# Reshaping a nanobody against a CUB domain-containing protein

Target, a CUB domain-containing protein from Onchocercidae (possibly a single domain of it): MNISGTPKCGGELWANKDYQTIESNDLNGNIHCVWRIRSEARVLIYVDELQLPCKETCTSYLELKFKEDMIPTGSRHCCGPPNVWIASEKDTIIIIYSTNTLIDGSGIWRFKLRYVLCKF

Starting nanobody (VHH, 123 residues): QVQLVESGGGLVQAGGSLRLSCAASGRISKDMAIGWFRQAPGKERESVAAIILNGPNTHYADSVKGRFTISRDNSKNTVYLQMNSLKPEDTAVYYCAAQELPTSYEEEDFQYWGQGTQVTVSS

Predicted starting complex, target first:
């Protein structure tokens, strides 16, 4: 359910041997989208594009939860992409895309990432 | 289009150390993963360690964890395998291998292979 009033986004995804993508596309305004990516082993991701306001503490962010414990806040990224491959500790990665126009104003905010089954 | 050359093999006494180098040339990408495999006489080739060139991600076989360390020097397109506390069971031909996009440490996912370097651990 999208509590920010934006178009529906997020969902459950399955990683296989073929690279697949998630991207923000038409999402604008106050956004809070959650994807859960699962696989038979581990999940590997690479953030191909990220454009969000540059701040020391990200108020709009792409959050990557790749550790076994999903309760703590994951790795939050803004400004540009982290430029590294990331593999999950177990069989799941959670991706959270959150934008806040009250704090960061309007802009062209976007991301694109690819994911794949990882047997590393 | 990618060539891999192993070096650093040799004869060493049990408990000793050896450092293998894998020099990569040709069309090298930061997205590649490079791994070390080994094959002892009469046995199937097995994964030893692997590293994604653009990331902190590594893999180690259980039999070598805590004794072997894989590392890289991207400025030289070279991956190293530091082998400590060597055992006679580590005796094998060690191969360097590369995959164009990272997916697994499984032998079938590596497209490029070196010719191998012999490591012999005497008791």
């Amino acid at each position: 359910m999208n509590i920010s009033g934006t178009p529906k986004c997020g969902g459950e995804l399955w990683a296989n041997k073929d690279y697949q993508t998630i991207e923000s596309n038409d999402l604008n305004g106050n956004i809070h989208c959650v994807w859960r990516i699962r696989s038979e082993a581990r999940v590997l991701i690479y953030v191909d594009e990220l454009q969000l306001p540059c701040k020391e503490t990200c108020t709009s962010y792409l959050e990557l939860k790749f550790k076994e414990d999903m309760i703590p806040t994951g790795s939050r990224h803004c400004c540009g992409p982290p430029n590294v491959w990331i593999a999950s500790e177990k069989d799941t990665i959670i991706i959270i895309y959150s934008t806040n126009t009250l704090i960061d104003g309007s802009g062209i905010w976007r991301f694109k990432l690819r994911y794949v089954l990882c047997k590393f | 289009q990618v060539q891999l050359v192993e070096s650093g093999g040799g004869l060493v006494q049990a408990g000793g150390s050896l450092r293998l180098s894998c020099a990569a040339s040709g069309r090298i990408s930061k997205d590649m993963a490079i791994g070390w495999f080994r094959q002892a006489p009469g046995k199937e080739r097995e994964s030893v360690a692997a590293i994604i060139l653009n990331g902190p991600n590594t893999h180690y076989a259980d039999s070598v964890k805590g004794r072997f360390t894989i590392s890289r020097d991207n400025s030289k397109n070279t991956v190293y395998l530091q082998m400590n506390s060597l055992k006679p069971e580590d005796t094998a031909v060690y191969y360097c291998a590369a995959q164009e996009l990272p997916t697994s440490y499984e032998e079938e996912d590596f497209q490029y292979w070196g010719q191998g370097t012999q490591v012999t651990v005497s008791s």

The site comprises target strand residues R42, L44, Y46, R114 and V116 to C118, and loop residues K17, Y19, N83 to W85, A87, K119 and F120. Numbering is sequential along each chain.

All structures and outcomes here are computed predictions, untested by experiment. Each variant is built on, and compared with, the best design so far, called the template.

## 1. Y105L

Q: What does Y105L do in CDR3?

A: It is expected to make little difference, so the template stays. Leucine keeps the tyrosine's contact with target F120 but leaves K119. A new hydrogen bond from binder H59 to the F120 backbone may compensate.

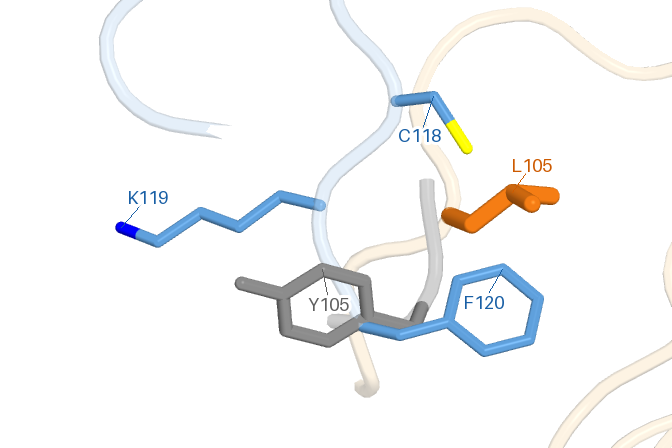
Y105L near target C118, K119 and F120, with the old binder overlaid on the new pose (old side chain gray, new orange, target blue). Here and below, any dashes link polar atoms that lie close in one sampled model; only those that persist from model to model count as bonds in the text.

## 2. T103G

Q: How does T103G fare in CDR3?

A: It is expected to help greatly and becomes the template. The backbone hydrogen bond with target K119 survives, and binder H59 gains a hydrogen bond to target R42, although some packing against K119 and F120 goes. Glycine's flexibility may let the loop settle more comfortably.

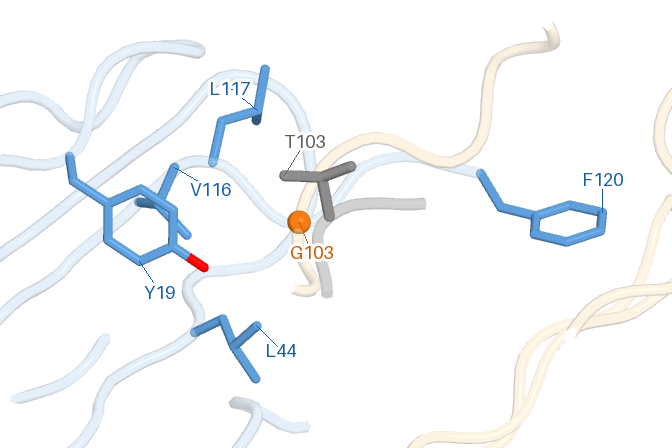
T103G among target Y19, L44, V116, L117 and F120.

## 3. N54Y and N57L

Q: What if CDR2 takes both N54Y and N57L?

A: The pair is expected to hurt badly and is dropped. Binder N54 hydrogen-bonds to the target backbone at N83 and W85, and N57 at W85 and A87. Tyrosine only grazes W85, while leucine rests on A87 and F120. Nonpolar contact seems a poor exchange for those bonds.

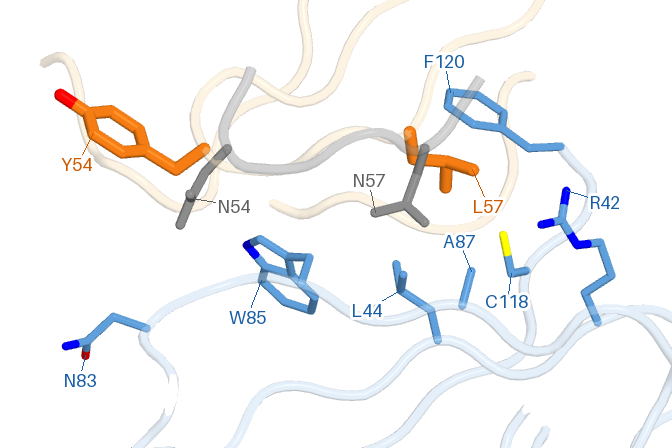
N54Y and N57L beside target N83, W85, A87 and F120.

## 4. N57L and S104G

Q: How does N57L combine with S104G in CDR3?

A: This variant is expected to hurt, leaving the template in place. Leucine trades the asparagine's hydrogen bonds for contact with target F120. Position 104 goes from brushing target K17, L117 and K119 to brushing F120. Hydrogen bonds to target R42 and K119 and a salt bridge to K17 also disappear, and either substitution could be responsible.

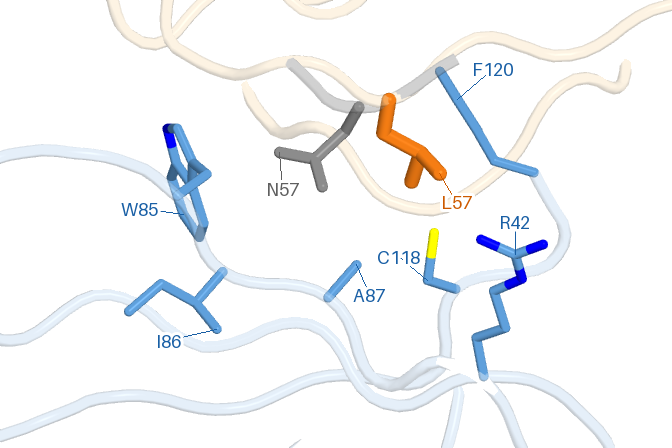
N57L near target R42, W85, A87 and F120.

## 5. N54Y and S104G

Q: What comes of pairing N54Y with S104G?

A: It is expected to hurt severely and is set aside. The model cannot place this nanobody reliably, so there are no new contacts to interpret.

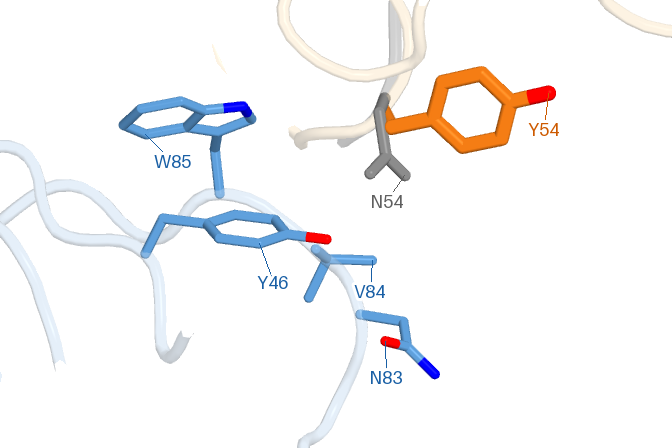
N54Y with target Y46, N83, V84 and W85.

## 6. L101R and S104G

Q: What happens with L101R and S104G, both in CDR3?

A: Together they are expected to hurt greatly, and the template stands. Arginine lies against target Y19 as leucine does, but brings positive charge near target R114. Binder H59 and Y105 lose their hydrogen bonds to target R42 and K119, which a new salt bridge from binder D31 to R114 apparently cannot offset.

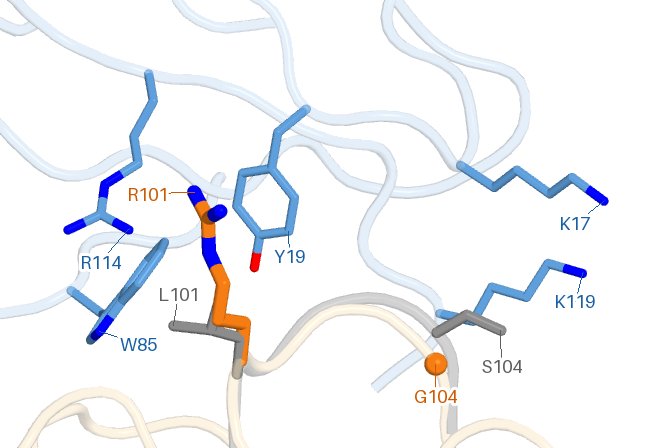
L101R and S104G near target K17, Y19, R114 and K119.

## 7. N57L

Q: What does N57L do alone?

A: Little change is expected, and it is not kept. Leucine still touches target A87, but position 57's hydrogen bonds go, as do binder N54's contact with target V84 and backbone bond with W85. The contacts do not explain why this costs so little.

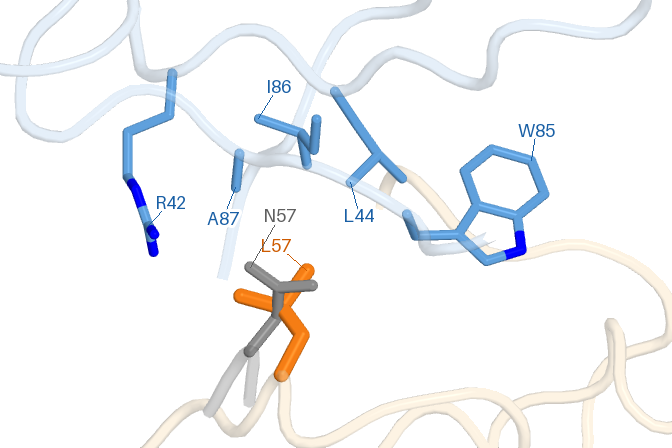
N57L beside target W85, I86 and A87.

## 8. L101R

Q: And L101R by itself?

A: It is expected to hurt, so the template is unchanged. Both side chains rest on target Y19, and the contacts show no clear cause. A positive charge may simply suit this aromatic patch near target R114 less well.

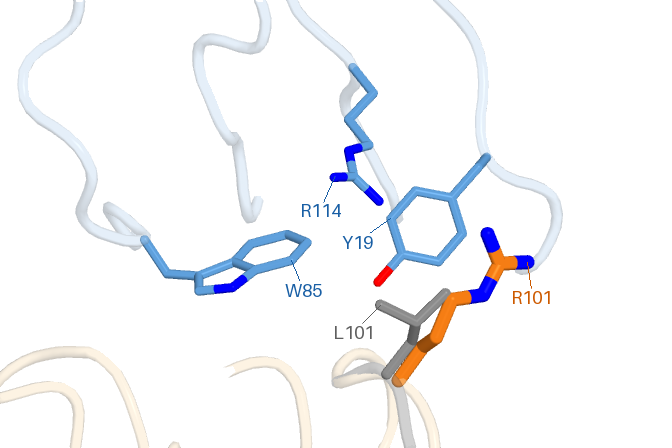
L101R with target Y19, W85 and R114.

## 9. N54Y

Q: How does N54Y fare on its own?

A: This substitution is expected to hurt greatly and is discarded. The backbone bond with target W85 remains, but the hydrogen bond to N83 and the packing on V84 vanish. A bulky ring probably cannot reproduce asparagine's close fit to this loop, which could also account for both earlier N54Y results.

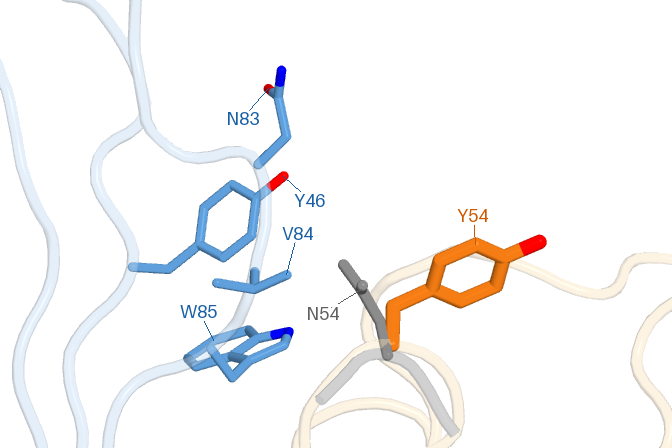
N54Y next to target Y46, N83, V84 and W85.

## 10. S104G

Q: What is the effect of S104G alone?

A: It is expected to hurt badly, and serine stays. Although serine touches the target only lightly, its removal costs the hydrogen bonds from binder H59 to target R42 and binder Y105 to target K119. Serine may hold CDR3 in a shape on which those bonds depend.

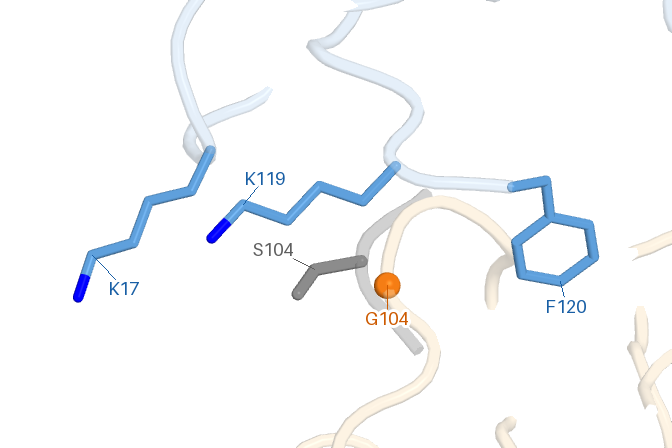
S104G near target K17, K119 and F120.

## 11. G103S and S104G

Q: What if G103S and S104G swap the two neighbours?

A: The swap is expected to hurt severely and is not adopted. No dependable pose emerges, so the fate of position 103's backbone bond with target K119 is unknown. The order of glycine and serine evidently matters.

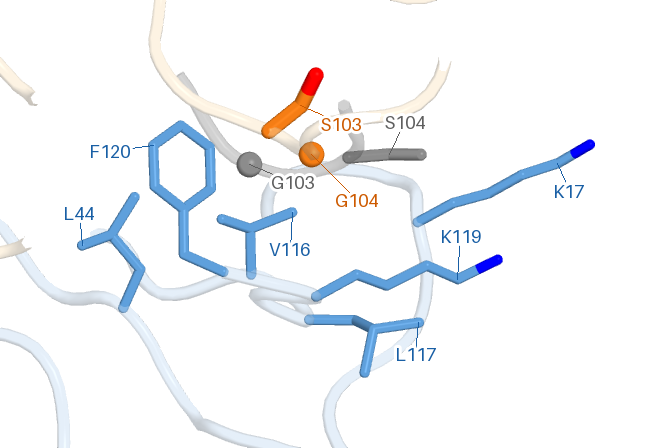
G103S and S104G among target K17, L117, K119 and F120.

## 12. L101R and Y105F

Q: How do L101R and Y105F act together in CDR3?

A: They are expected to help, and both enter the template. Phenylalanine keeps the tyrosine's contacts with target K119 and F120 and adds C118, while arginine eases away from Y19. Binder G103 loses its backbone bond with K119, but S104 now hydrogen-bonds to the target backbone at L117 and K119. Since L101R alone is unfavorable, removing the tyrosine hydroxyl plausibly drives the gain, though Y105F is not tested alone.

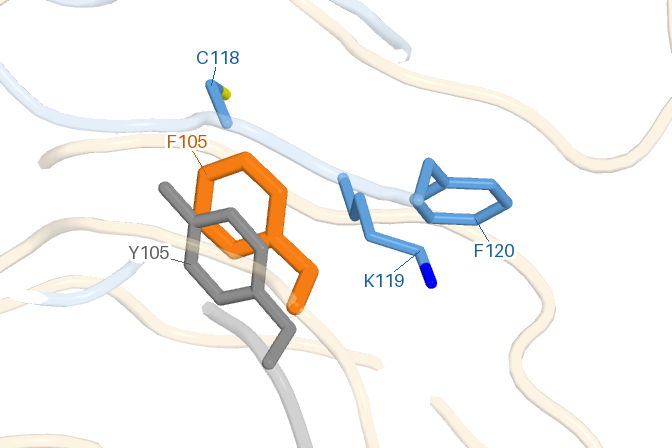
Y105F beside target C118, K119 and F120.

## 13. S104V and F105W

Q: What follows from S104V with F105W?

A: The combination is expected to hurt greatly, so neither is kept. Tryptophan makes the same contacts as phenylalanine. Valine leans on target K17 and L117 but lacks the hydroxyl for serine's hydrogen bonds, and binder E106 loses its salt bridge to K17. That points toward valine without clearing the larger ring.

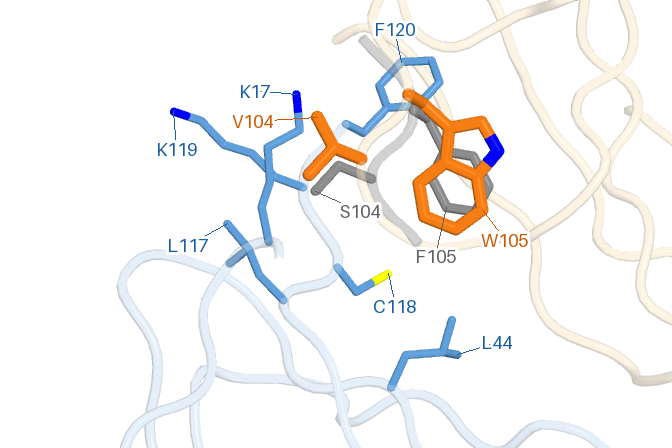
S104V and F105W near target K17, L117, C118, K119 and F120.

## 14. N54D and P56A

Q: What do N54D and P56A change in CDR2?

A: They are expected to be roughly neutral, and the template remains. Aspartate, similar in shape to asparagine, stays against target V84 and hydrogen-bonds to the W85 backbone, though the N83 bond goes. Alanine meets V84, whereas proline only skims W85. Gains and losses may cancel.

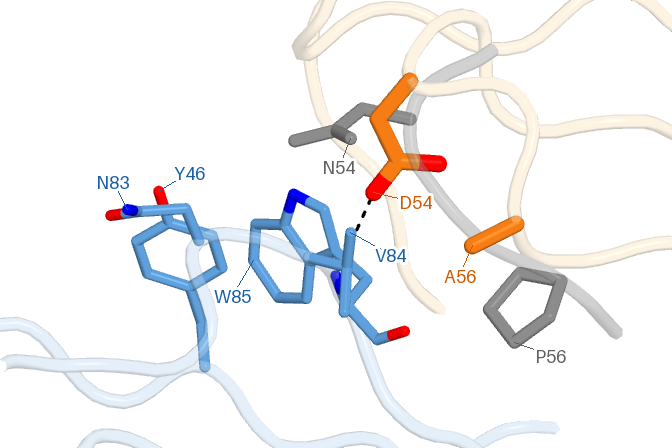
N54D and P56A with target N83, V84 and W85.

## 15. N57I and E106S

Q: How does N57I in CDR2 fare with E106S in CDR3?

A: This variant is expected to hurt badly and is dropped. Isoleucine spreads over target W85, I86 and A87 but gives up the hydrogen bond to A87. Serine loses glutamate's salt bridge to target K17 and its contact with K119, and hydrogen bonds to R42 and L117 also go. Given the earlier tolerance of leucine at 57, losing the charge is the likelier cause.

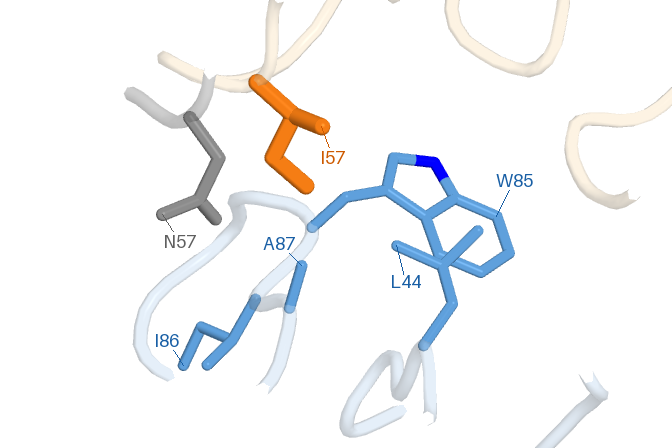
N57I beside target L44, W85, I86 and A87.

## 16. N57A and R101W

Q: What about N57A in CDR2 with R101W in CDR3?

A: The pair is expected to help and becomes the template. Alanine gives up the hydrogen bond to target A87 and hardly reaches it. Where arginine only brushes target Y19, tryptophan lies against W85. This aromatic contact, plus less positive charge near target R114, may outweigh the loss of binder E108's salt bridge to K17, but neither substitution is isolated.

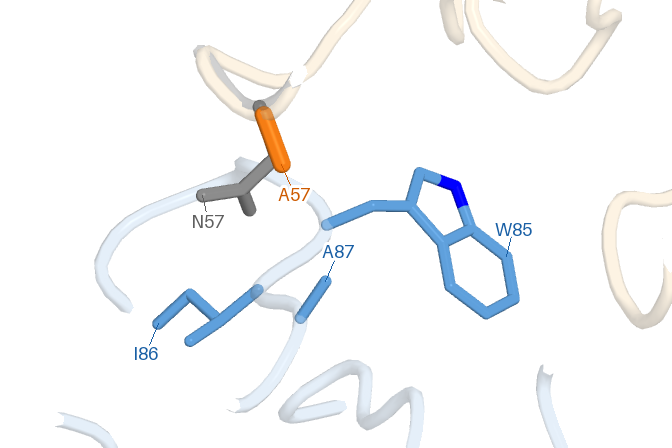
N57A near target W85, I86 and A87.

## The resulting design

Variant 16 is the best overall, with a confidently modelled interface predicted to be far better than the starting one. Relative to the start, it carries N57A, L101W, T103G and Y105F.

Final sequence: QVQLVESGGGLVQAGGSLRLSCAASGRISKDMAIGWFRQAPGKERESVAAIILNGPATHYADSVKGRFTISRDNSKNTVYLQMNSLKPEDTAVYYCAAQEWPGSFEEEDFQYWGQGTQVTVSS

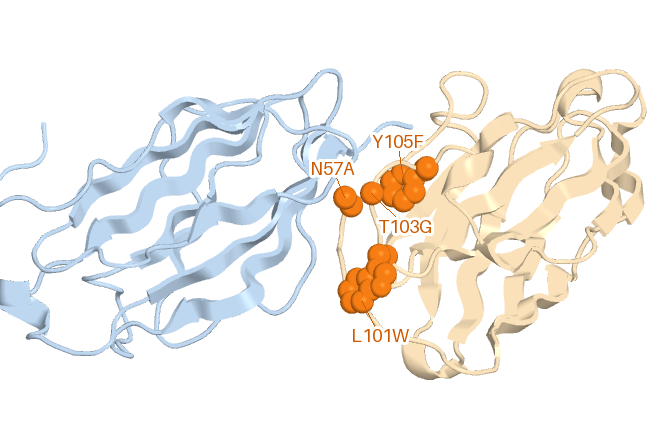
The final complex, with the target pale blue, the binder pale orange and side chains that differ from the start as orange spheres.

## What this target wants

The predictions favor nonpolar cover for two target patches. Binder I52 and P102 cover target L44 and W85, with W101 also on W85. Binder F105, H59 and framework S47 meet target F120, with F105 reaching C118 too.

They also favor small residues that hydrogen-bond to the target backbone: asparagine at binder 54 for N83 and W85 (aspartate is tolerated alongside P56A), and serine at 104 for L117 and K119, preceded by glycine at 103. Binder D31, H59 and the P102 backbone add hydrogen bonds to target W85, R42 and Y19 respectively, while acidic E106 and D109 pair with target K17. Position 57 appears more forgiving.

The predictions argue against tyrosine at 54, glycine at 104 and arginine at 101 as a lone substitution. Valine at 104 and loss of the acid at 106 also look unfavorable, though each appears only with another substitution.